Mutating a nanobody against an HPr domain-containing protein

The starting design is a 116-residue nanobody that sits mainly against a helix of its target, an HPr domain-containing protein from Bacillaceae. All the structures and binding effects here are computed, not measured, and may be mistaken.

Target sequence: MIEKQYHFSASIGLARLASTLVRISNKHLSKVVVEYKGITVELDYTLESIMDVMSLDIRPGDLFHIRFVGIDEVQALQLIEDQFGKMNL

Starting nanobody: QLQLVESGGGLVQAGGSLRLSCTASGSYSYIGWFRQGPGKEREFVAVIIVSSGTTYYVDSVKGRFTISRDNAKNTLYLQMNSLKSEDTAVYYCAAKTRLRGSPGYWGKGTRVTVSS

Computed backbone of the complex, before any changes:
């Protein structure tokens, strides 16, 4: 299991973050879990999981966590962090 | 079992406006719109989080589209202004009930065609 903490940038919309996480989760076997203020969302490989992430209502400047659990967890983390670099997280 | 029925699609000229409706048969925690353009993957458009009233939009529609609800009619709306040819798609209403990770419910979709 890998867990990382991130700041949510005001320059990125929550819809873009959520769409990116769901797309990467769908490409991997590892479970991707987003946590904000004690509430967790497990991404379940469906497009409507975008709404689950948005329901967390993550505010700009706040911290949130992503957990990666599975055989390809390092690869999922690496791809997510690559995409976050492109989005200025 | 939650049922969602979309309506209001049609043919409209670029720069025009259209209002989509989605009537729900029951309660939900979040409800929104997705769309699928020709040869494209289905993409997120807008959502309302019922508990907070908060709305979110994909960047390409901000300032042009407005999502809203009429609680008395249990109906979701998408007001689409300043329409572009890129907005041509089948628009789907989607909702989730009370729990994150629960199954999503989808309507059959309503077709919007924006001509130049």
């Amino acid at each position: 299991m890998i867990e990382k903490q991130y700041h949510f940038s005001a320059s990125i919309g929550l819809a873009r973050l959520a769409s990116t996480l769901v797309r990467i989760s769908n490409k991997h076997l590892s479970k991707v879990v987003v946590e904000y203020k004690g509430i967790t969302v497990e991404l379940d490989y469906t497009l409507e999981s975008i709404m689950d992430v948005m329901s967390l209502d993550i505010r700009p400047g706040d911290l949130f966590h992503i957990r990666f659990v599975g055989i390809d967890e390092v690869q999922a983390l690496q791809l997510i962090e690559d995409q976050f670099g492109k989005m200025n997280l | 079992q939650l049922q969602l029925v979309e309506s209001g699609g049609g043919l409209v000229q670029a720069g025009g406006s259209l209002r989509l409706s989605c009537t729900a048969s029951g309660s939900y925690s979040y409800i929104g719109w997705f769309r699928q353009g020709p040869g494209k993957e289905r993409e997120f458009v807008a959502v309302i989080i019922v508990s907070s009233g908060t709305t979110y939009y994909v960047d390409s529609v901000k300032g042009r589209f407005t999502i809203s609800r009429d609680n008395a009619k249990n109906t979701l709306y998408l007001q689409m202004n300043s329409l572009k040819s890129e907005d041509t798609a089948v628009y789907y209403c989607a909702a989730k009930t009370r729990l994150r990770g629960s199954p999503g419910y989808w309507g059959k979709g309503t077709r919007v065609t924006v001509s130049s």

Residues are numbered sequentially along each chain, not by an antibody scheme. The nanobody's F34, F44, V47 and Y56 cover a hydrophobic patch formed by target L14, A15, L47, I50, M51 and M54. Polar contacts surround it: nanobody Y30 and K96 engage target D52, while W106, R100 and Y56 hydrogen bond to target E48, S55 and D57, respectively. Every mutation below is in the nanobody.

What does I49V do? It ranks lower than the start. Isoleucine rests against target S55, whereas valine, one carbon smaller, makes no lasting contact and probably cannot span the gap.

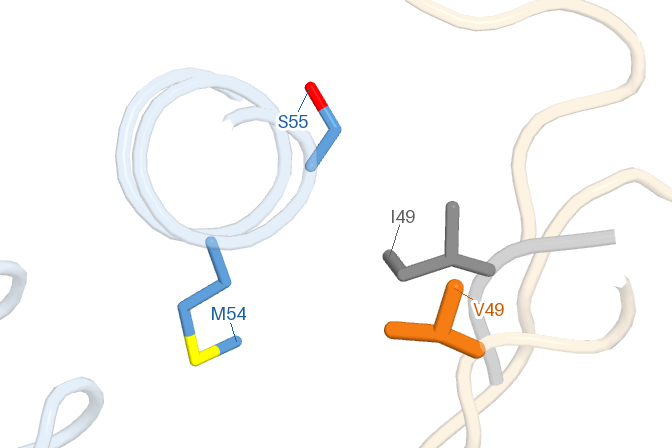
I49V is shown with the old side chain in gray, the new one in orange, and target M54 and S55 in blue. Each close-up shows one of several predicted models, with close polar atoms joined by dashes; the text counts only contacts that most of the models share.

How does K96N fare? It is predicted to weaken binding greatly. Lysine lies against target E48 and forms a salt bridge with D52. Asparagine is shorter and uncharged, a plausible mismatch for this acidic patch, though the mutant cannot be placed reliably enough to see its contacts.

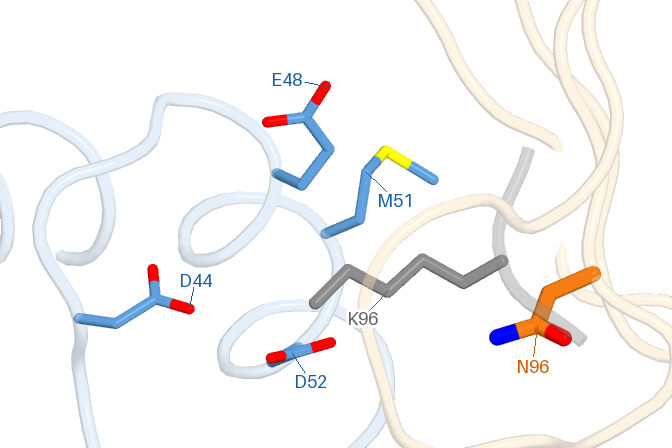
K96N is shown with target D44, E48, M51 and D52.

What about G104A? The calculation disfavors it. Glycine only grazes target E48, and alanine's methyl group makes fuller contact. A nonpolar group may gain little beside an acid, or the loop may need glycine's flexibility.

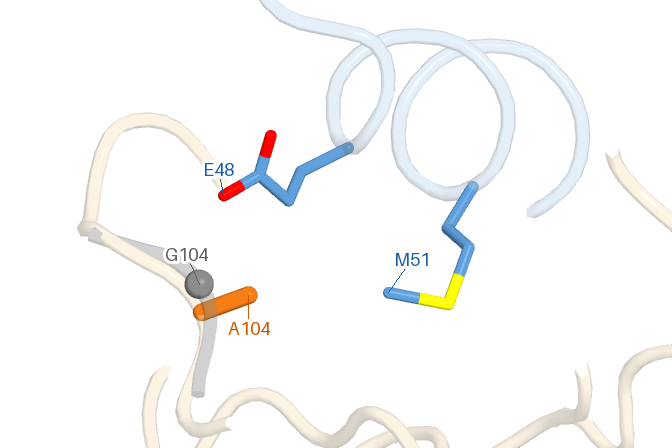
G104A appears with target E48 and M51.

Where does Y56R land? It comes out behind in the prediction. Tyrosine touches target L14 and M54 and hydrogen bonds to D57. Arginine forms a salt bridge with D57, but loses L14 and brings its positive charge near target R59, which may outweigh that gain.

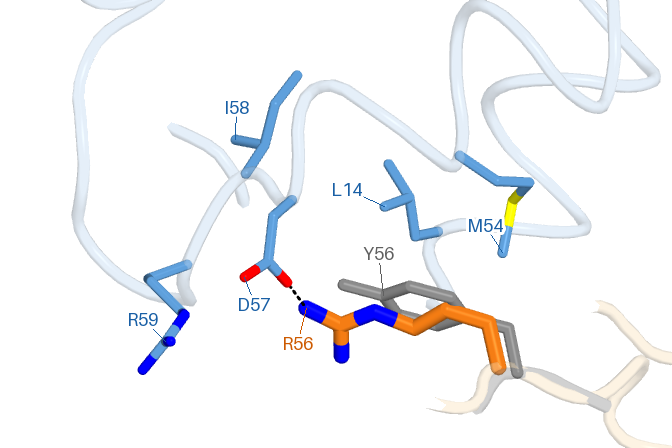
Y56R is shown with target L14, M54, D57 and R59.

And Y56R+A95R? This mutant ranks about level with the start, which remains the best design so far. R56 again pairs with target D57, now without the close approach to R59, and nanobody K96 gains a salt bridge to target D44. Position 95 hardly reaches target M51 as either residue, so any compensation from A95R is probably indirect.

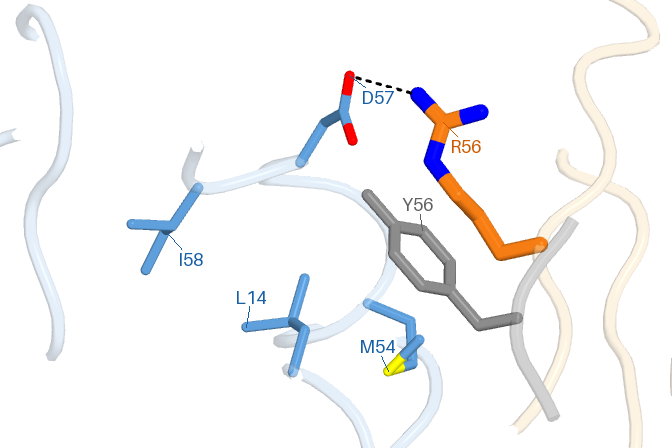
Y56R, from Y56R+A95R, appears with target L14, M54 and D57.

What happens with R100L? It is predicted to impair binding severely. Arginine lies across target I39 and V41 and hydrogen bonds to both the side chain and backbone of S55. Leucine's side chain cannot make those bonds, but the mutant's placement is too uncertain to confirm the cause.

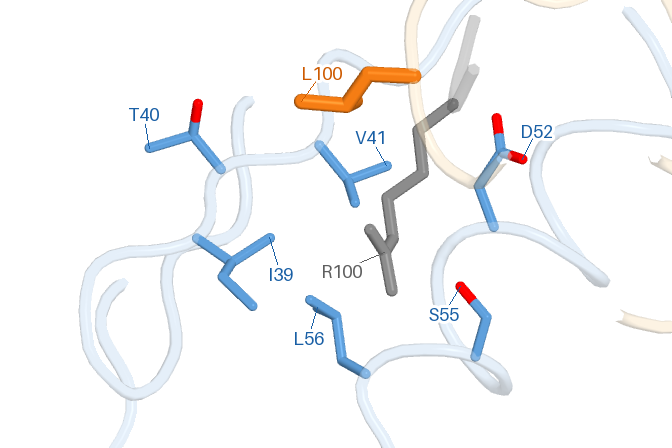
R100L is shown with target I39, V41 and S55.

How does Y30F compare? It ranks lower. Removing the hydroxyl removes a hydrogen bond to target D52, and the ring now touches only M51 and M54. Nanobody K96 also loses packing against target E48 and D52, suggesting that a polar group at position 30 helps organize this area.

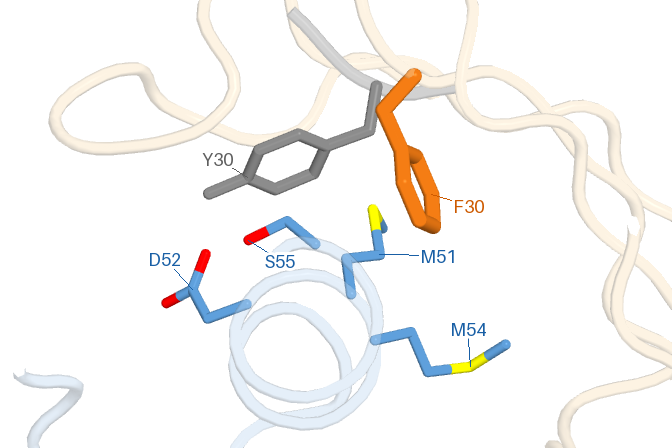
Y30F appears with target M51, D52, M54 and S55.

What does Y30H+R100L do? It comes out ahead in the prediction and becomes the best design so far. Histidine keeps the contact with target M51 and the hydrogen bond to D52 using a smaller ring, while leucine touches only target V41. Since R100L alone ranks far lower, its effect appears to depend on position 30. The contacts do not explain why, and Y30H is not tested alone.

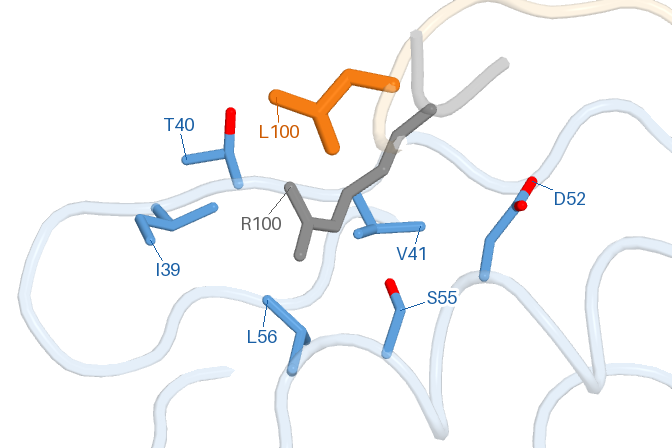
R100L, from Y30H+R100L, is shown with target I39, V41 and S55.

With that pair in place, how does H30M fare? It is disfavored by the calculation. Methionine spreads over target M51, M54 and S55 but gives up the hydrogen bond to D52, and nanobody K96 again loses packing. As with phenylalanine, nonpolar contact seems a poor substitute for that bond.

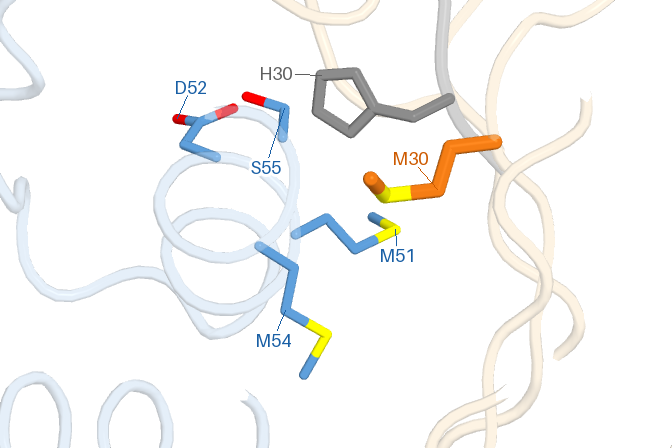
H30M appears with target M51, D52, M54 and S55.

What about T54S? It is predicted to strengthen binding and is carried forward. Threonine scarcely meets target D57, whereas serine hydrogen bonds to both D57 and R59. The nanobody's nearby S52 also gains a bond to D57. Dropping the methyl group may let the hydroxyl settle closer to this polar loop.

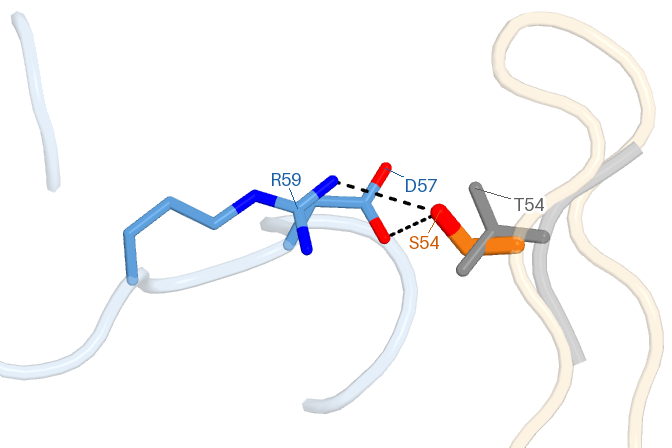
T54S is shown with target D57 and R59.

Where does L100N land? It ranks higher and joins the best design so far. Leucine simply leans on target V41, but asparagine hydrogen bonds to the backbone of T40 and E42. An amide can both donate and accept hydrogen bonds, which likely suits the edge of this strand. Nanobody L99 takes over the contact with V41.

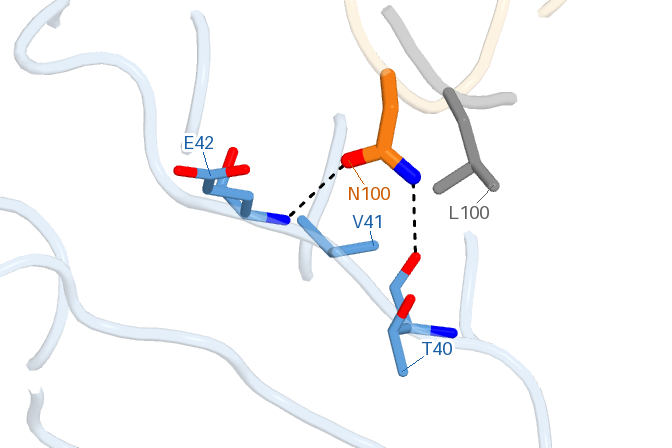
L100N appears with target T40, V41 and E42.

How does A95L+L99Y compare? It comes out behind in the prediction. Position 95 still only brushes target M51, while position 99 trades target V41 for S55. Losing a hydrophobic contact may matter, but this mutant cannot separate the two mutations.

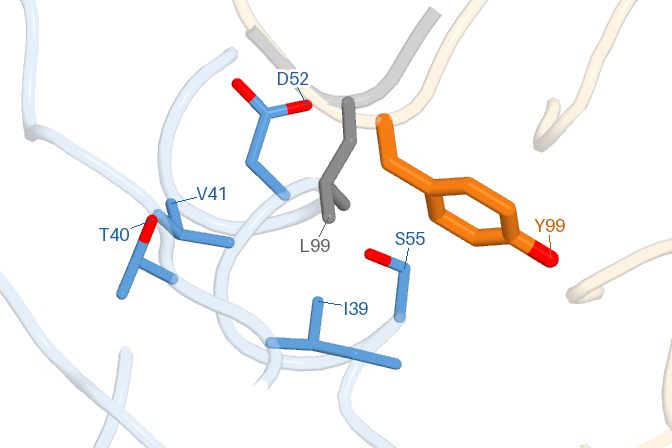
L99Y, from A95L+L99Y, is shown with target V41, D52 and S55.

And L99Y by itself? It also ranks lower than the best design so far. Tyrosine leaves target V41 and only skims D52 and S55. Leucine seems the better partner for valine, and this mutation may account for the previous result.

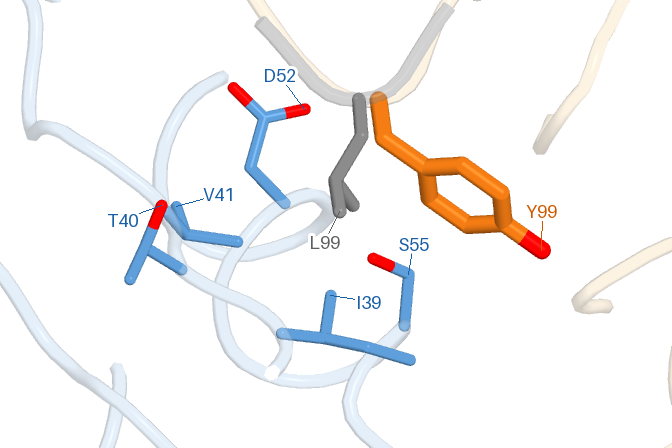
L99Y alone appears with target V41, D52 and S55.

What happens with G104L? The calculation strongly disfavors it. Where glycine hardly touches the target, leucine presses against L47, E48 and M51, but nanobody H30 loses its hydrogen bond and packing with target D52. The added bulk probably shifts the interface.

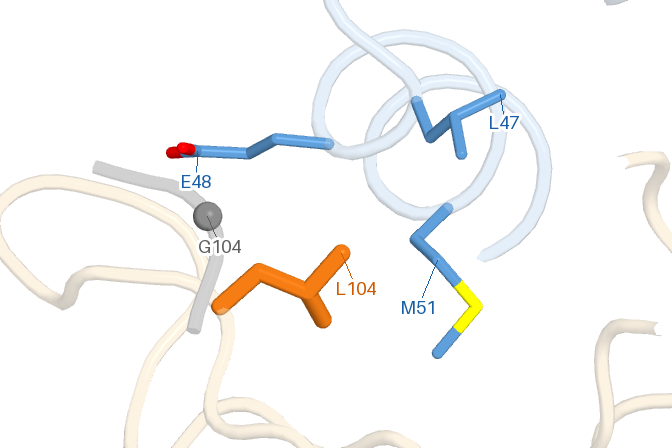
G104L is shown with target L47, E48 and M51.

What does I49Q+L99H do? It is predicted to weaken binding greatly. Glutamine retains only a faint contact with target S55, and histidine leaves V41 to graze D52. Nanobody H30 also loses its bond to D52. These more polar side chains seem to give up packing without finding new bonds, though their separate shares are unknown.

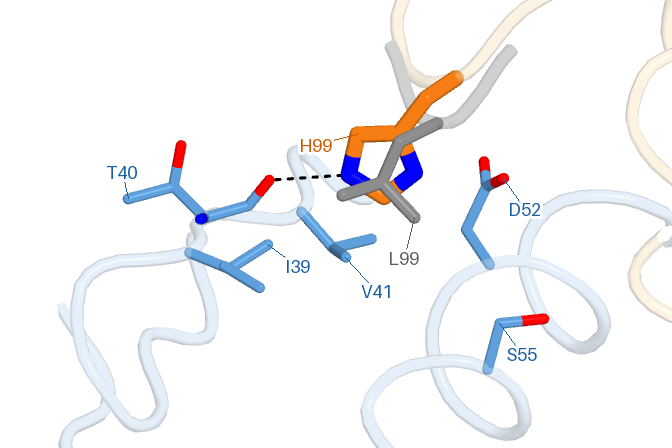
L99H, from I49Q+L99H, appears with target V41, D52 and S55.

How does Y56V+G104Y fare? It ranks far lower, and no dependable bound structure emerges. Valine lacks the ring and hydroxyl with which Y56 meets target L14, M54 and D57, and tyrosine at position 104 may crowd target E48. Either mutation or both could be responsible.

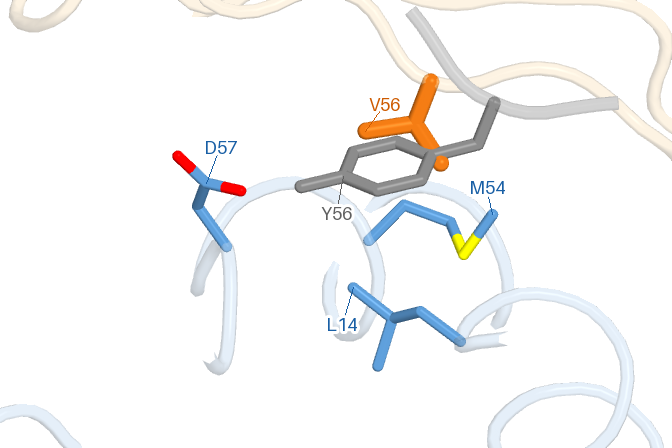
Y56V, from Y56V+G104Y, is shown with target L14, M54 and D57.

What about V47W? It comes out far behind in the prediction. Tryptophan keeps valine's contacts with target M51 and M54 and adds a hydrogen bond to S55. However, nanobody H30 loses hold of target M51 and D52, suggesting that the large ring displaces it.

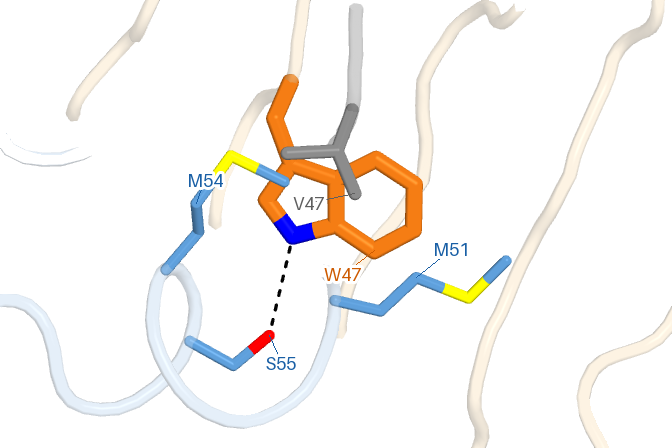
V47W appears with target M51, M54 and S55.

The best design overall is the start with Y30H+T54S+R100N, position 100 having passed through leucine. It ranks far higher than the start, and its interface is predicted with confidence.

Final nanobody: QLQLVESGGGLVQAGGSLRLSCTASGSYSHIGWFRQGPGKEREFVAVIIVSSGSTYYVDSVKGRFTISRDNAKNTLYLQMNSLKSEDTAVYYCAAKTRLNGSPGYWGKGTRVTVSS

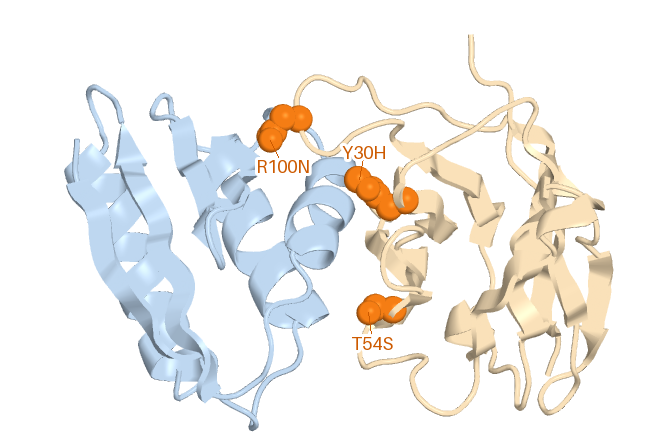
The final complex has the target in pale blue and the nanobody in pale orange, with side chains that differ from the start as orange spheres.

For this target, the predictions favor a close hydrophobic fit bordered by polar contacts. Nanobody F34, F44, V47 and Y56 cover the patch around target M51 and M54, with W106 against target E48, although positions 34, 44 and 106 are never varied. Compact valine is preferred at position 47 and tyrosine at 56, while aliphatic I49 and L99 reach target S55 and V41.

Around that core, the predictions favor a hydrogen-bonding histidine at position 30 and a positive lysine at 96, both facing target D52. They also favor a small hydroxyl side chain at 54 for target D57, and an amide at 100 for the backbone of target T40 and E42.

They argue against extra bulk at nanobody positions 47 and 104, shortening I49, putting polar rings at 99, and removing the polar group at 30 or the charge at 96. Added contact is no guarantee of a higher rank: every mutant seen to lose the hydrogen bond between position 30 and target D52 ranks lower, whatever else it gains.